# An antibody Fv against ferrous iron transport protein A

The target was ferrous iron transport protein A from Bacillota: MIGLNKLKIGEEGLVTEASKNNRRLKDLGLVKGARVKCVLKSPLGDPSAYDICGAVVAIRKEDASSVKVEVL

The starting Fv, with heavy (HC) and light (LC) chains each numbered sequentially: VH: EVQLLQSGAELVRPGALVKLSCKASGFDFGLFFIHWVKQRPEQGLEWFGWIMLSLLDTIYDPKFQGKASITADTSSNTAYLQLSSLTSEDTAVYYCAGATLRIFAMEYWGQGTSVTVSS VL: DVLMTQTPLSLPVSLGDQASISCRSSQSPLTEDGITFFEWYLQKPGQSPKLLIYKASNRASGVPDRFSGSGSGTDFTLKISRVEAEDLGVYYCFQVHGVQYTFGGGTKLEIK

All structures and changes in binding described here were predicted, not measured.

## CDR-H2 and CDR-L1

The first round, HC S54N+L56N, ranked far worse than the starting sequence. HC Ser54 had hydrogen-bonded to the backbone of target Ala58, while HC Leu56 had no steady partner. The variant could not be placed reliably. A longer amide may have fitted poorly where the serine sat, but either mutation could have been responsible.

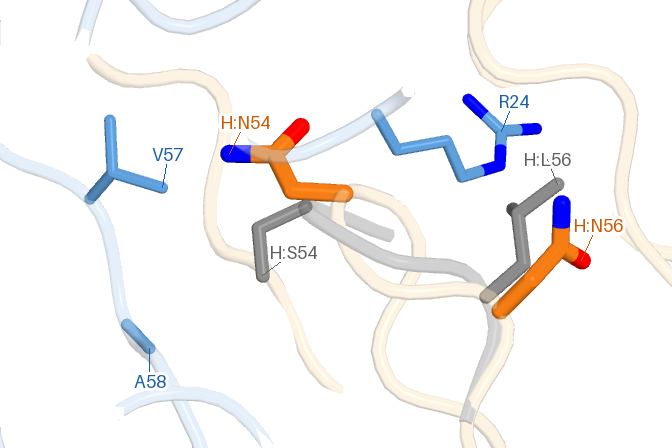
HC S54N+L56N laid onto the parent pose near target Arg24, Val57 and Ala58, with old side chains gray, new ones orange and target residues blue. Only one of the repeated predictions is pictured each time, with dashes for its possible hydrogen bonds; the text counts only contacts that most of the models share.

LC T31V+I35Y scored below the parent sequence. Both original residues had met target Pro43, LC Thr31 through a hydrogen bond to its backbone and LC Ile35 through packing. Valine lacks threonine's hydroxyl and tyrosine needs more room than isoleucine, but with the new pose uncertain, these remained only possible causes.

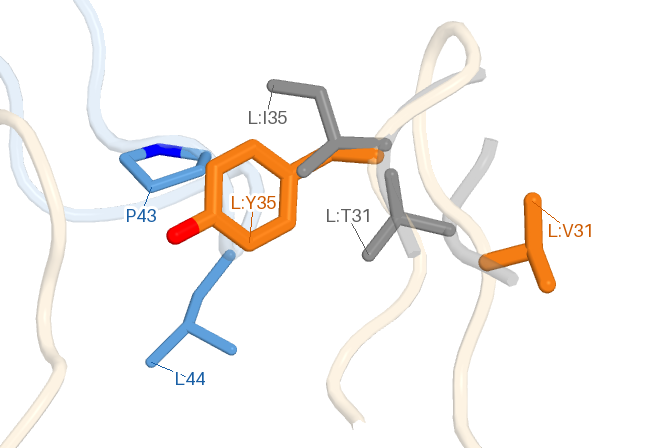
LC T31V+I35Y beside target Pro43 and Leu44.

## The CDR3 loops and CDR-H1

HC L101M + LC V99Y ranked better and became the parent sequence. HC Leu101 had rested against target Leu40, Ser42, Pro47 and Ala49; methionine kept these and also reached Lys41, Ser48 and Ala58. LC Val99 had made no lasting contact, whereas tyrosine lay against target Leu44 and hydrogen-bonded to the backbone and side chain of Asp46. Both mutations extended the interface, so neither could take sole credit.

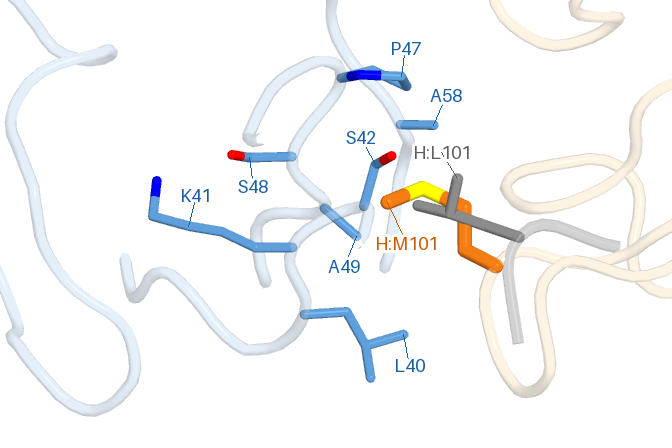
HC L101M among target Leu40, Lys41, Ser42, Pro47, Ser48, Ala49 and Ala58.

The predicted effect of HC D28Y+T100I was positive, and both mutations were carried forward. HC Asp28 had not engaged the target, but tyrosine packed against target Val56 and hydrogen-bonded to its backbone, a natural pairing for a ring tipped with a hydroxyl. Nearby, HC Leu31 traded target Leu40 for Val57 and Ala58. HC position 100 had no steady contact before or after, making the tyrosine the likelier contributor, though isoleucine may have influenced the loop's shape.

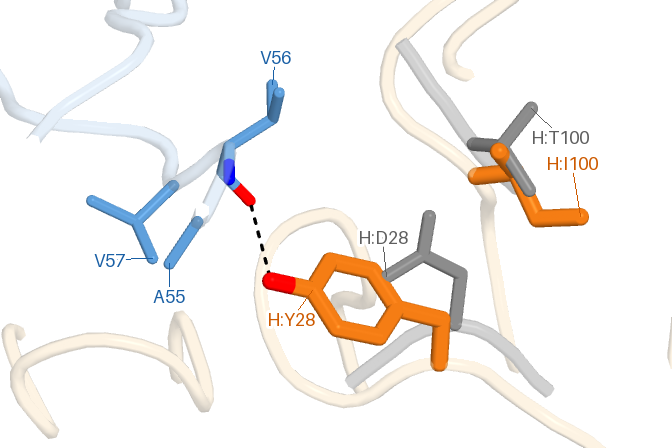
HC D28Y+T100I with target Ala55, Val56 and Val57.

Next, HC L31P + LC T31A was predicted to bind far worse. HC Leu31 had covered the target strand from Val56 to Ala58, and LC Thr31 had by then settled against target Leu44. No dependable pose emerged. Proline could have removed packing and distorted CDR-H1, while alanine offered less surface than threonine.

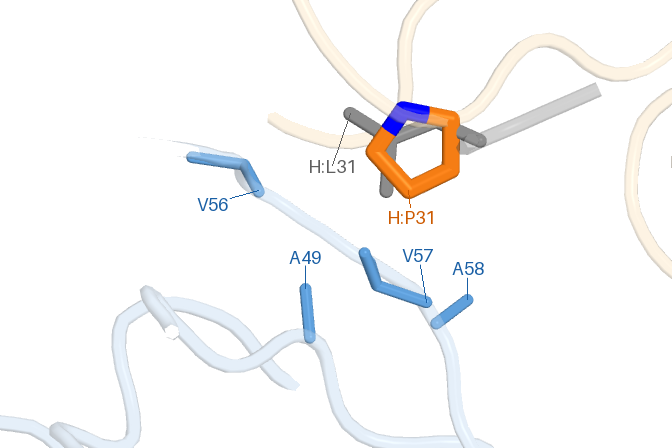
HC L31P near target Ala49, Val56, Val57 and Ala58.

## CDR-H2 and CDR-H3

HC L55Q+M101S scored far below the parent sequence. HC Leu55 had occupied a largely nonpolar patch formed by target Arg24, Leu25, Leu28 and Ile59, and HC Met101 had spanned the surface around target Leu40 and Pro47. The variant's placement was uncertain, plausibly because two hydrophobic anchors had become polar at once.

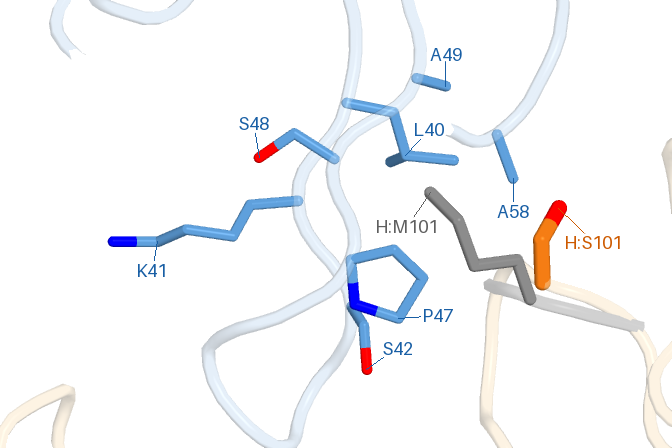
HC M101S laid onto the parent pose, with target residues including Leu40, Pro47 and Ala49.

With HC D57E+I103W, the design ranked far worse. HC Glu57 kept the aspartate's salt bridge to target Arg60 and its proximity to the like-charged Asp63. HC Trp103, like the isoleucine, only grazed target Pro43. LC Lys55 lost its contact with that proline, but the contacts did not explain so large a drop.

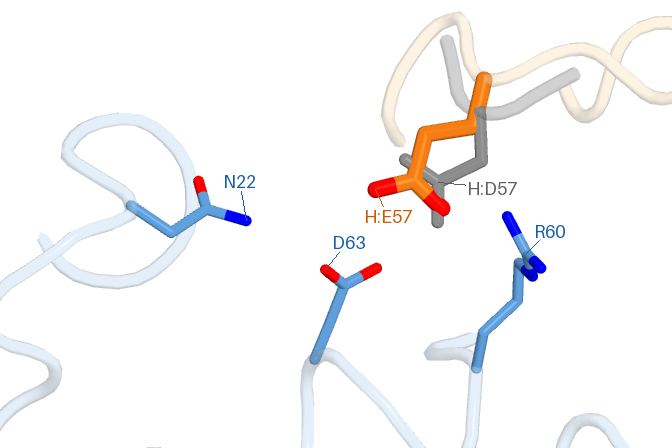
HC D57E with target Asn22, Arg60 and Asp63.

HC M101L+F104M was predicted to be beneficial and gave the new parent sequence. The restored HC Leu101 returned to its smaller footprint on target Leu40, Ser42, Pro47 and Ala49, and HC Met104 met target Pro43 and Leu44 as phenylalanine had. A flexible chain may have fitted that loop better than a ring, although the two mutations were not separated. A longer list of contacts was evidently no guarantee of a better rank.

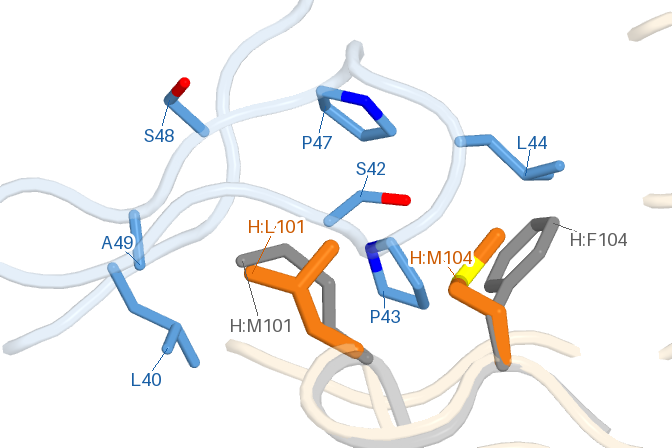
HC M101L+F104M against target residues including Leu40, Pro43, Leu44 and Pro47.

## The CDR1 loops

For HC Y28F + LC D33I, the predicted effect was strongly negative. Without its hydroxyl, HC Phe28 lost both the hydrogen bond and the packing at target Val56. LC Ile33 touched target Pro43 and Gly45 but gave up the aspartate's salt bridge to target Lys41. New contacts, including some from LC Thr31, apparently could not make up for these losses.

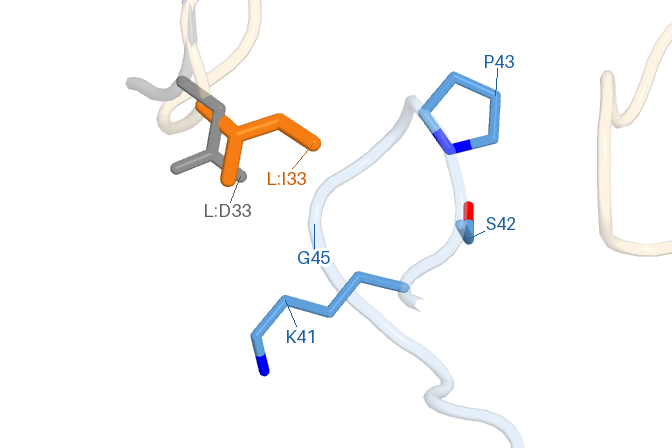
LC D33I beside target Lys41, Ser42, Pro43 and Gly45.

HC F33S+L101M ranked far worse and yielded no trustworthy pose. HC Phe33 and HC Leu101 had both pressed on target Pro47. Because methionine at HC 101 had been tolerated in earlier parents, suspicion fell mainly on the serine, which could not replace an aromatic face against the proline ring.

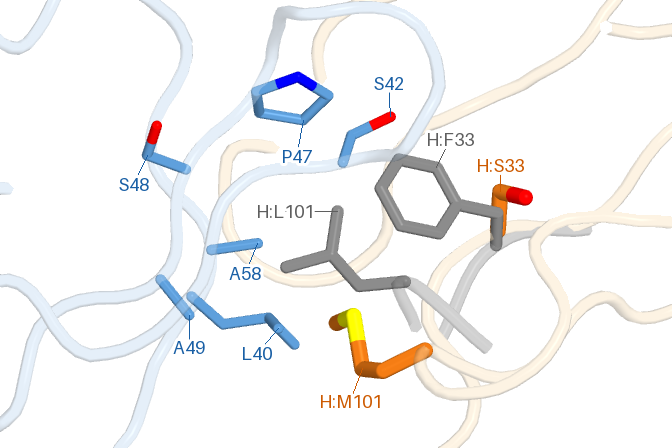
HC F33S+L101M laid onto the parent pose near target Leu40, Pro47, Ala49 and Ala58.

## Around target Pro47 and Ala58

HC M52F+L55Q was predicted to be strongly deleterious. HC Met52 had lain among target Pro47, Ala58 and Arg60, where a rigid ring may not have fitted, and glutamine again replaced the leucine facing target Leu25 and Leu28. The complex could not be modelled with confidence, and the blame could not be divided.

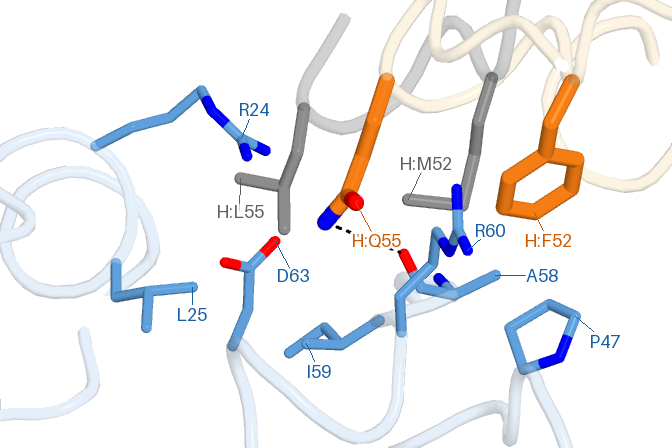
HC M52F+L55Q with target residues including Arg24, Leu25, Pro47, Ala58 and Arg60.

The round with HC M52Q+L101F scored far below the parent sequence. HC Gln52 hydrogen-bonded to the backbone of target Ala58 but no longer touched Pro47 or Arg60, and HC Ser54 lost its own bond to that backbone. HC Phe101 spread as widely as methionine once had, while HC Arg102 lost target Leu40. The new contacts seemed to come at the expense of more useful ones.

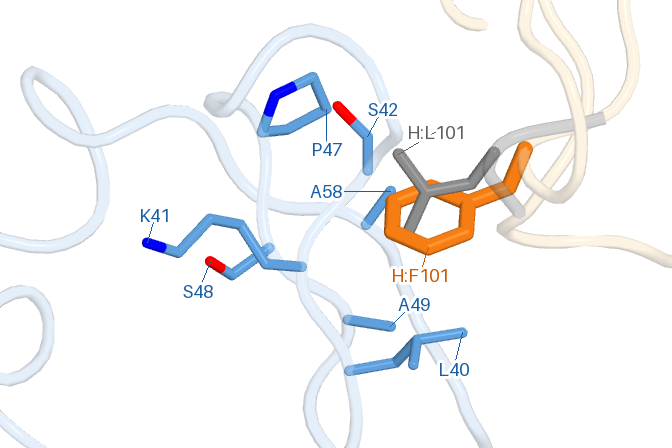
HC L101F among target residues including Leu40, Ser42, Pro47 and Ala58.

HC S54A + LC D33A was predicted to bind worse. HC Ala54 could not make the serine's hydrogen bond and merely brushed target Val57 and Ala58. LC Ala33 exchanged the salt bridge with target Lys41 for packing against Pro43. Although LC Thr31 gained contacts on that loop, losing the two polar links probably mattered more.

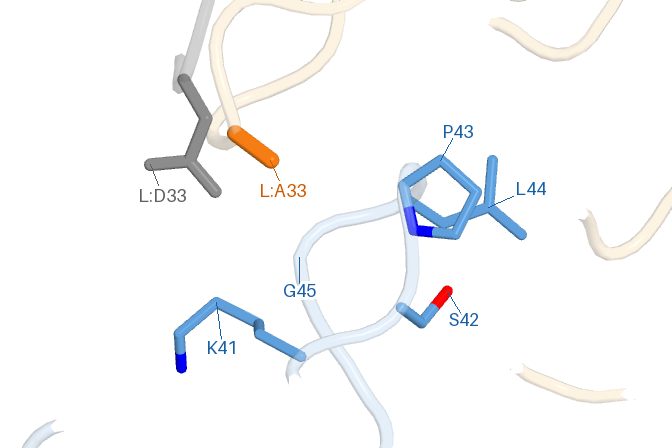
LC D33A beside the target segment from Lys41 to Gly45.

## Around target Arg24 and Leu40

HC L55W+I103L ranked far worse. HC Trp55 kept the leucine's partners, adding target Asp63 and a backbone hydrogen bond with target Arg24, while HC position 103 stayed at the fringe of target Pro43. Elsewhere, HC Tyr28 let go of target Val56, and HC Gly30 lost its main-chain hydrogen bond with target Ala58. The bulky indole may have levered CDR-H1 off the strand.

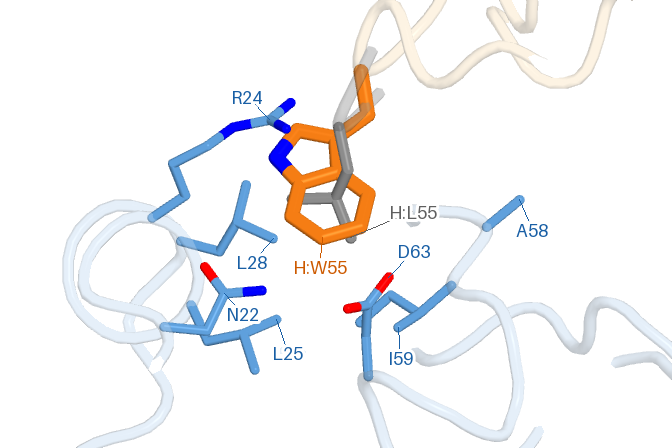
HC L55W with target residues including Arg24, Leu25, Leu28, Ile59 and Asp63.

The predicted effect of HC I59D+R102G was negative. HC Ile59 had lightly touched target Arg60, and aspartate formed no steady contact despite its complementary charge. HC Arg102 had leaned on target Leu40, whereas glycine only skimmed Leu40 and Pro43. Lost packing or a looser CDR-H3 could have contributed.

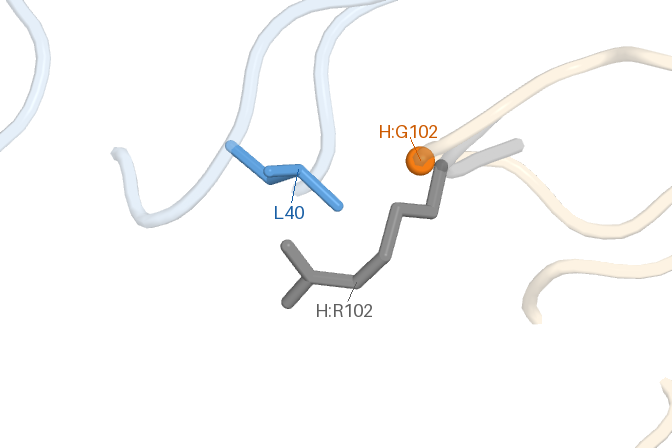
HC R102G next to target Leu40.

## The whole interface

The best design came from the eighth round and carried HC D28Y+T100I+F104M + LC V99Y. It ranked far better than the start, with a confidently predicted interface.

Its sequence: VH: EVQLLQSGAELVRPGALVKLSCKASGFYFGLFFIHWVKQRPEQGLEWFGWIMLSLLDTIYDPKFQGKASITADTSSNTAYLQLSSLTSEDTAVYYCAGAILRIMAMEYWGQGTSVTVSS VL: DVLMTQTPLSLPVSLGDQASISCRSSQSPLTEDGITFFEWYLQKPGQSPKLLIYKASNRASGVPDRFSGSGSGTDFTLKISRVEAEDLGVYYCFQVHGYQYTFGGGTKLEIK

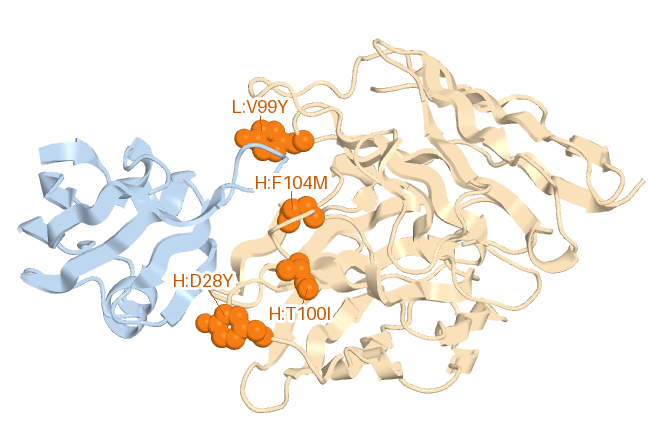
The final complex, with the target pale blue, the binder pale orange and side chains that differ from the start as orange spheres.

Since mutations came in pairs, preferences at single positions remained inferences. Along the target strand from Val56 to Ala58, the predictions favored hydrogen bonds to the backbone from HC Tyr28, HC Ser54 and the main chain of HC Gly30, with HC Leu31 packed alongside. Around target Pro47 they favored an aromatic HC Phe33, a flexible HC Met52 and a medium-sized hydrophobic residue at HC 101. Leucine at HC 55 suited the target's helical patch, with HC Asp57 beside target Arg60.

At target Pro43 and Leu44, the favored cover was nonpolar, from HC Met104 and LC Ile35, Phe37 and Val96, with acidic LC Asp33 paired to target Lys41. LC Tyr99 and HC Ile100 arrived in beneficial rounds, but neither was among the final model's steady contacts.

The predictions disfavored polar replacements for the hydrophobic anchors, proline at HC 31, and loss of the hydroxyls at HC 28 and 54 or the charge at LC 33. They also went against variants with large rings at HC 52, 55, 101 or 103, even where a ring touched more of the target.